Side-chain replacements in a minibinder against a GIY-YIG domain-containing protein

The target was a GIY-YIG domain-containing protein from the Terrabacteria group.

Target sequence: MASHYMYVLECADGSLYTGYAVDVQARLAVHNAGKGAKYTRARLPVSLLAYAEFSTKHDAMHAEYAFKQLSRNEKDALLAVASHSSFEEALEELLG

Starting sequence of the 64-residue minibinder: NEYLRMKLMMMAQGWKRTFRRIREAQKAKGDTGENRREAARLILEVYIGAASQTASVERELAAQ

Folding the sequences together gives this model.
Amino acid sequence: MASHYMYVLECADGSLYTGYAVDVQARLAVHNAGKGAKYTRARLPVSLLAYAEFSTKHDAMHAEYAFKQLSRNEKDALLAVASHSSFEEALEELLG
Amino acid sequence: NEYLRMKLMMMAQGWKRTFRRIREAQKAKGDTGENRREAARLILEVYIGAASQTASVERELAAQ
């Protein structure tokens, strides 16, 4: 059974990075080893703020895309509320 | 601070009821892409308000 995730990192400069992975912890380690995306390599270390699991790659990438389109204020709001409930549920409410 | 944790939990349940009402209204109008995007905008507005309320409770917690 394959798992599909979207995830959100906080970079050292306070900026956010949104990505897709099948193994979030492995992907986080790749970023912090300096072997990830150019954006995060310039802004190490990164920390995991949130992630959400989906049954298909398509759904995970749809959620990733939708989250990327949010303003920073909207991203912050979603993450702040999700810290007291569920980021997966918050994304589901947004995507319908 | 068990009181403040309980307050946050009750607030979250209230937000979930609001989200359900928004989606129910959207589906009653027709399950179109336009109506889904409108519902998503309303939900985001609720999250922005929710984040402000959450930040206020967290400031109270930090001050204690």

Binding was never measured, and every structure and outcome described here is a computational prediction.

The first step, R23Y, replaced an arginine in binder helix 1 that hydrogen-bonded to the backbone of target Glu93 and Leu94 and lay against Gly96. The variant came out behind the starting design in the prediction and could not be placed reliably on the target. Tyrosine probably could not reproduce the way arginine donates hydrogen bonds to exposed carbonyls at the end of a helix.

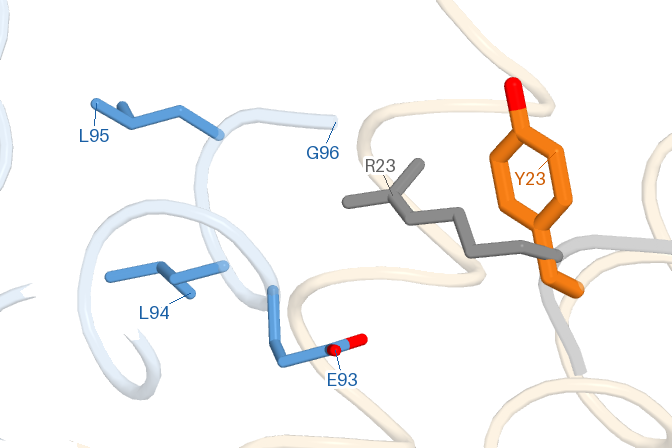
R23Y is overlaid on the earlier pose, with the old side chain in gray, the new one in orange and target Glu93, Leu94, Leu95 and Gly96 in blue. Each close-up shows one of several predicted models, with close polar atoms joined by dashes; the text follows the consensus of the predictions, so the two can differ.

Y47F removed the hydroxyl from a helix 2 tyrosine that rested against target Leu78, Val81 and Ala90. The calculation disfavored it and left the binding geometry uncertain. The hydroxyl may have mattered in this background, although the packing contacts did not show why.

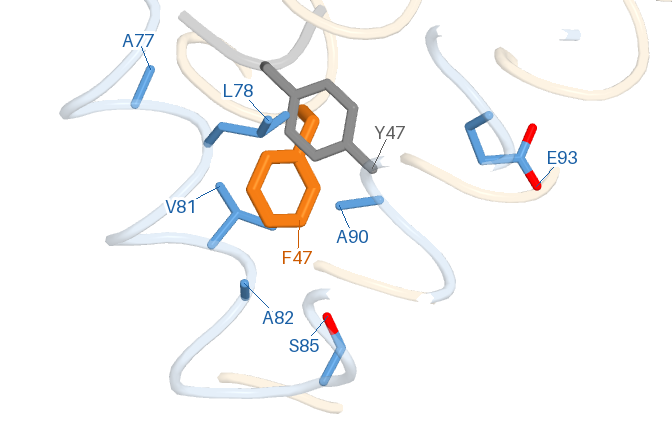
Y47F is overlaid on the earlier pose near target Leu78, Val81 and Ala90.

K7R changed a helix 1 lysine that had no lasting contact with the target. The replacement was predicted to be harmless but offered no gain, so it was not kept. Arginine also stayed clear of the target, as might be expected for a like-charged exchange outside the interface.

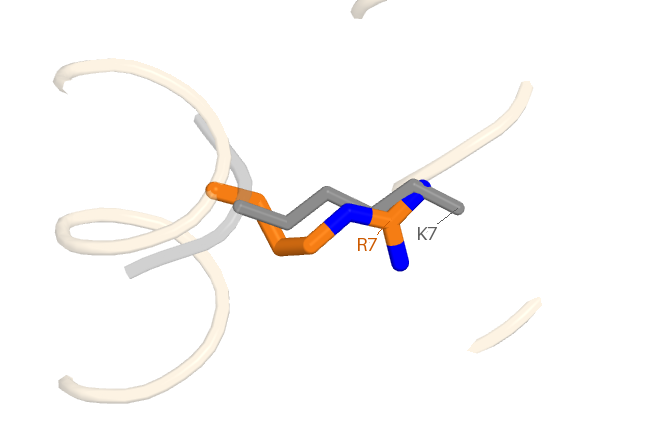
K7R is shown with no target residue near enough to draw.

Next, L44K put a charge in place of a helix 2 leucine that touched target Leu70, Glu74 and Leu94. The modelled interface deteriorated, and no dependable arrangement emerged. Placing a charged group beside the target's leucines probably cost more than any attraction to Glu74 could repay.

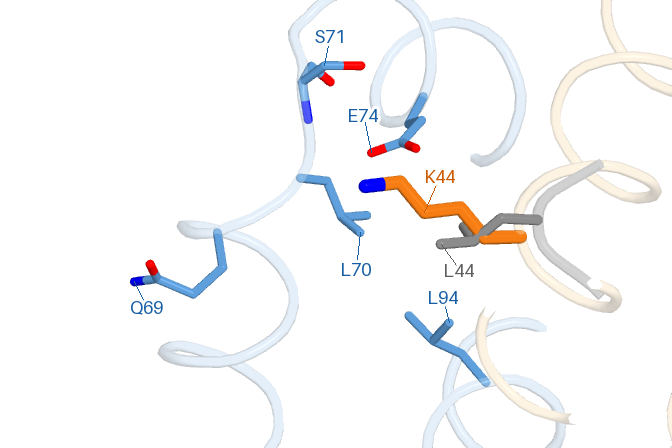
L44K is overlaid on the earlier pose among target Leu70, Glu74 and Leu94.

The neighboring binder residue, Ile43, leaned on target Glu93, and I43N exchanged it for a small amide. This was predicted to be harmful. The binder's placement became doubtful, possibly because nonpolar packing against the glutamate's carbon chain was lost.

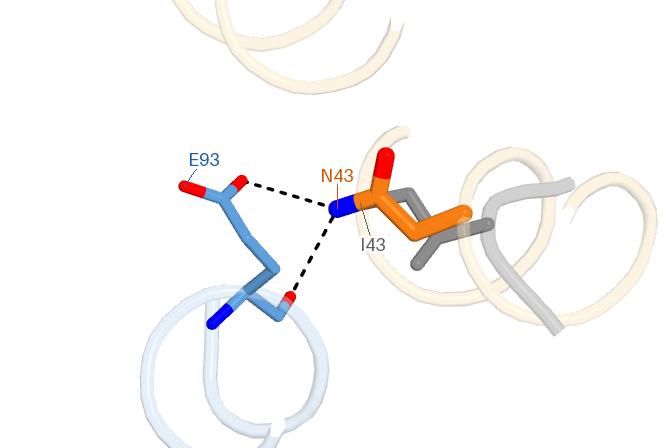
I43N is shown beside target Glu93.

I43L kept the size and nonpolar character of that same side chain beside target Glu93 but moved its branch point. It came out behind in the prediction, again without a trustworthy complex. Taken with the asparagine result, this suggested that isoleucine's shape mattered and that hydrophobicity alone was insufficient.

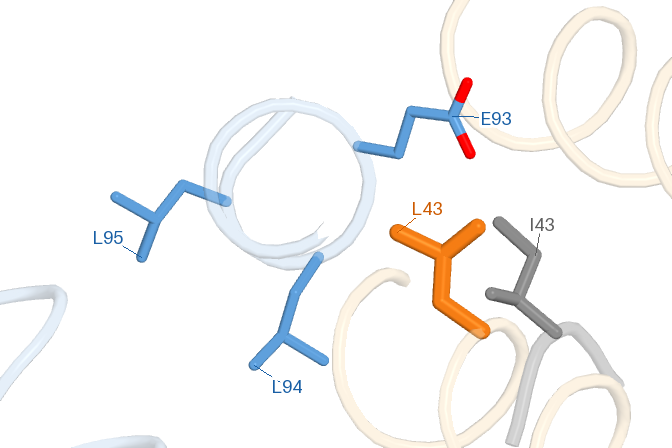
I43L is shown with target Glu93, Leu94 and Leu95.

Y47S removed the binder ring that covered target Leu78, Val81 and Ala90, leaving a short polar side chain. The calculation disfavored the replacement and did not settle on a binding mode. Serine was presumably too small to span this nonpolar patch. The starting design remained the running best.

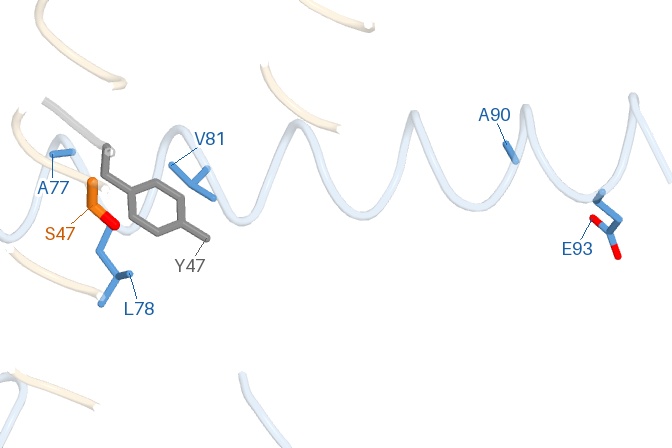
Y47S is shown facing target Leu78, Val81 and Ala90.

Farther along helix 2, T54I replaced a threonine that only grazed target His84. The modelled interface improved, and the variant became the running best. Ile54 packed against both Val81 and His84 of the target, probably because it kept threonine's branching while offering a longer, wholly nonpolar surface.

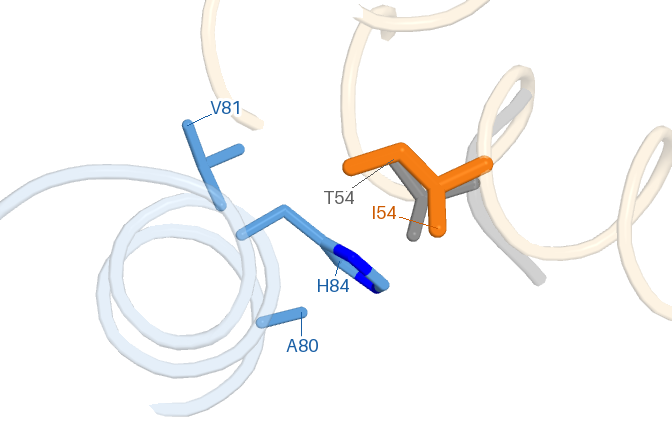
T54I is shown with target Ala80, Val81 and His84.

K16L was then made in helix 1. Lys16 had paired with target Glu89 in the starting design but had no persistent partner in the running best. The variant came out behind in the prediction and was set aside. Its position on the target was uncertain, and the contacts gave no explanation for the loss.

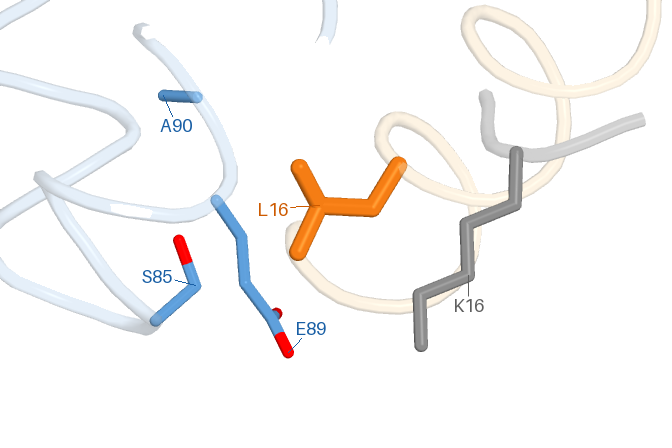
K16L is shown near target Ser85, Glu89 and Ala90.

In the following step, L8H altered a helix 1 leucine that lay against target His84. The modelled interface deteriorated sharply, leaving no credible placement. The target's histidine ring apparently suited an aliphatic partner much better than another polar ring.

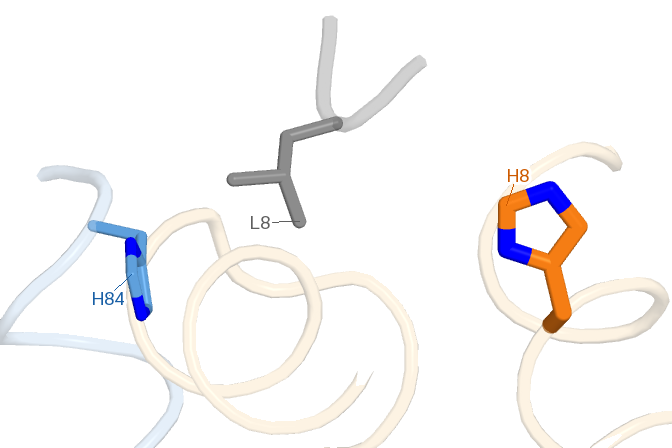
L8H is overlaid on the earlier pose beside target His84.

F19A cut a helix 1 phenylalanine, which rested on target Glu93, down to a methyl group. The calculation favored it, and it joined T54I in the running best. Ala19 only brushed Glu93, but binder Ile43 now reached target Leu94 and binder Ile48 reached Ala77, while Ile54 lost its contact with Val81. Removing the ring may have let helix 2 settle differently against the target.

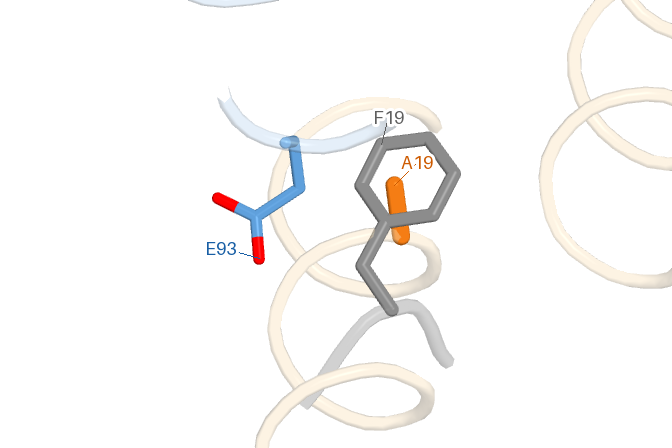
F19A is shown next to target Glu93.

Y47F was tried again in this new background, where binder Tyr47 both packed against target Leu78, Val81 and Ala90 and hydrogen-bonded to the Ala90 backbone. The prediction was essentially unchanged, and tyrosine was retained. Phe47 kept the packing and added target Ala77, while binder Ala19 took over from Ile43 against Glu93. The ring seemed sufficient here, perhaps because the intervening replacements had made the interface less dependent on the hydroxyl.

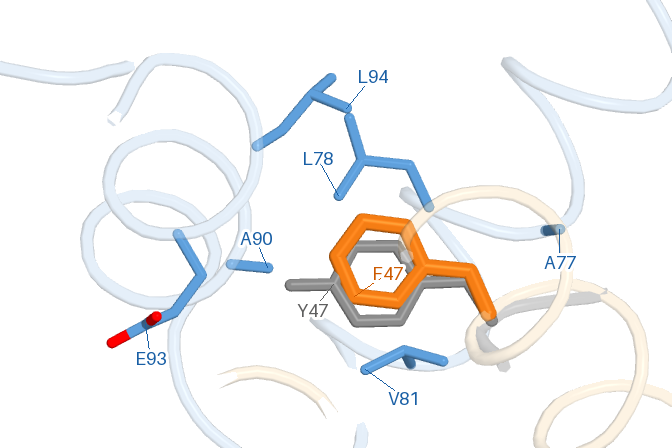
Y47F is shown among target Ala77, Leu78, Val81 and Ala90.

Q53R added a positive charge at a helix 2 position that did not consistently touch the target. It came out level with the running best in the prediction and was not carried forward. Arg53 found no partner either, which probably explained the indifference, although binder Ile54 regained contact with target Val81.

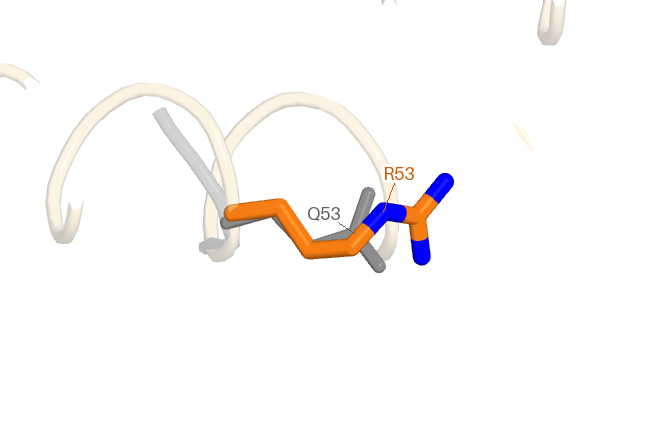
Q53R is shown with no target residue within drawing distance.

A51L enlarged a helix 2 alanine that sat against target Ala77. This was predicted to be very harmful, and the binder could no longer be positioned with confidence. Facing alanines let helices approach closely, so leucine likely crowded a tight junction.

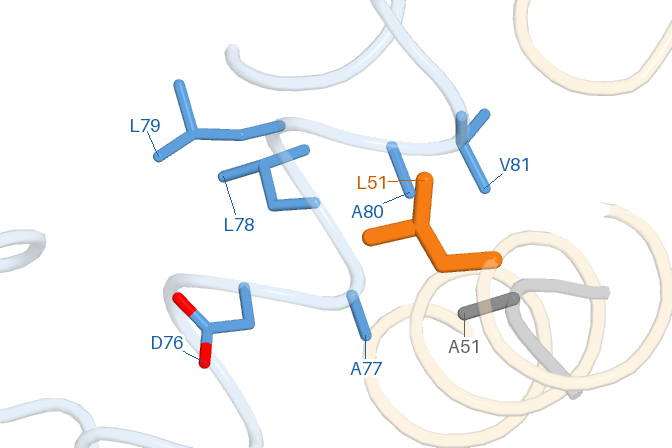
A51L is overlaid on the earlier pose near target Asp76, Ala77, Ala80 and Val81.

K16L was repeated with F19A now present, in a running best where binder Lys16 formed a salt bridge with target Glu89. This time the modelled interface improved, and the replacement was kept. Leu16 packed against target Val81, Ser85, Glu89 and Ala90. Binder Ala19 and Ile54 gained packing on Glu93 and Val81 respectively, while Ile43 lost Glu93 and Trp15 lost Val81. Broad packing apparently outweighed the charge pair. Only F19A distinguished this attempt from the earlier one, so leucine may have needed the room freed by the phenylalanine one helical turn away.

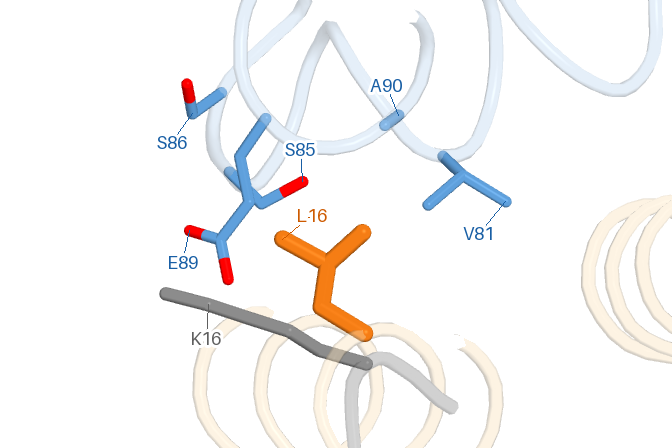
K16L is shown with target Val81, Ser85, Glu89 and Ala90.

W15A trimmed the adjacent binder tryptophan, which by then had no stable contact with the target. The variant came out ahead in the prediction and became the running best. Both Ala15 and Ala12 of the binder now touched target Val81, suggesting that the bulky indole had hindered a close approach of helix 1.

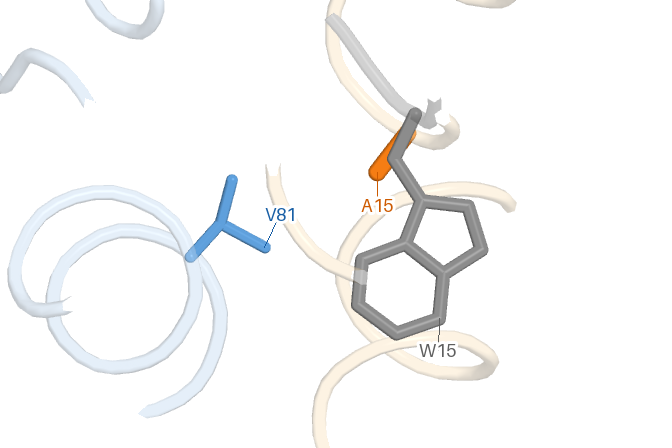
W15A is shown beside target Val81.

M9V shortened a helix 1 methionine that made only glancing contact with target His84. The calculation showed no real preference, and methionine stayed. Valine skimmed His84 just as lightly, consistent with a position on the rim of the interface.

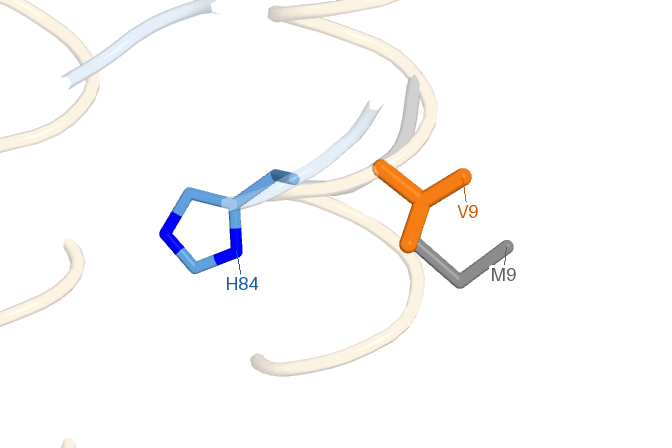
M9V is shown near target His84.

A51I placed a beta-branched side chain where binder Ala51 met target Ala77. It was disfavored by the calculation and dropped. Ile51 touched target Asp76 and Ala80 as well as Ala77, but wider contact did not mean a better fit. As with leucine, the added bulk probably interfered with close helix packing.

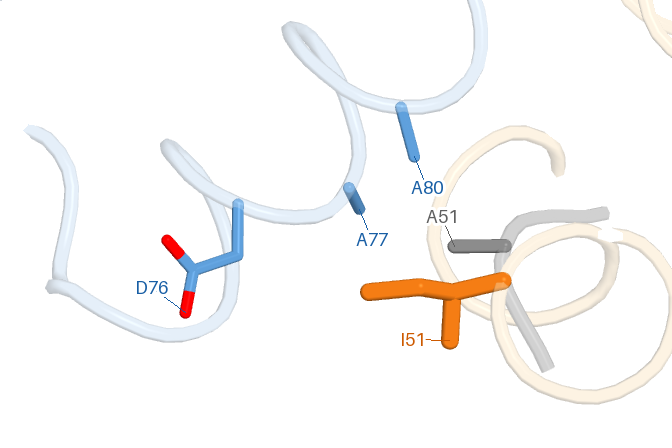
A51I is shown against target Asp76, Ala77 and Ala80.

R36E reversed the charge of a helix 2 arginine that hydrogen-bonded to the backbone of target Leu95. The variant fell far behind in the prediction, with no reliable binding geometry. Glutamate cannot donate that hydrogen bond, and it may also have been repelled by the acidic end of the target chain.

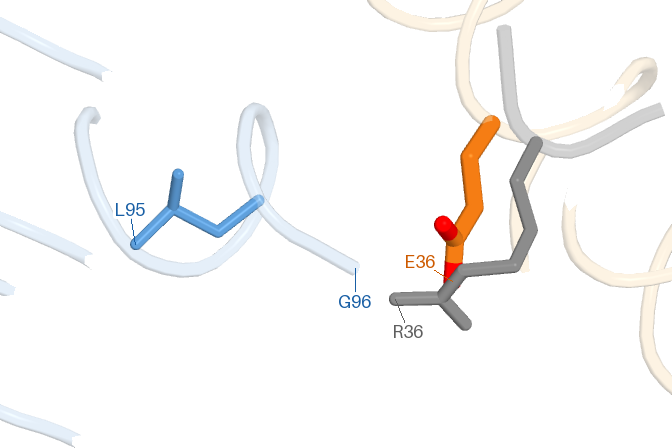
R36E is overlaid on the earlier pose near target Leu95 and Gly96.

The best design overall carried T54I, F19A, K16L and W15A. It came out far ahead of the starting design in the prediction, and its interface was modelled with confidence.

Final sequence: NEYLRMKLMMMAQGALRTARRIREAQKAKGDTGENRREAARLILEVYIGAASQIASVERELAAQ

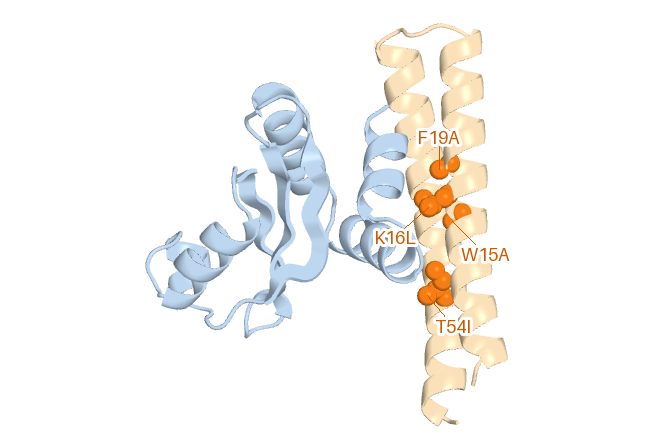
The final complex is shown with the target in pale blue, the binder in pale orange and the side chains that differ from the start as orange spheres.

The predictions favored a binder that laid closely fitted nonpolar side chains over the target surface running from Leu70 to Gly96. In helix 2, that meant isoleucine at 43, leucine at 44, an aromatic ring at 47 over target Leu78, Val81 and Ala90, and isoleucine at 54 beside Val81. Tyrosine was the safer ring, since phenylalanine matched it only in a later background. In helix 1, leucine was preferred at 8 against target His84, and at 16 once position 19 was small. Alanine was favored at 15, 19 and 51, where the helices probably needed room to approach the target.

At the edge of this patch, the calculation favored binder Arg23 and Arg36, which donated hydrogen bonds to the target backbone from Glu93 to Leu95. Binder Arg20 also formed salt bridges with target Glu89 and Glu93 in the final model, and Glu58 hydrogen-bonded to His84, but neither was varied. Binder positions 7, 9 and 53 each tolerated the replacement tried. The predictions argued against polar or charged residues at 8, 43 and 44, a differently branched side chain at 43, a small residue at 47, bulk at 51, and the loss of either backbone-binding arginine.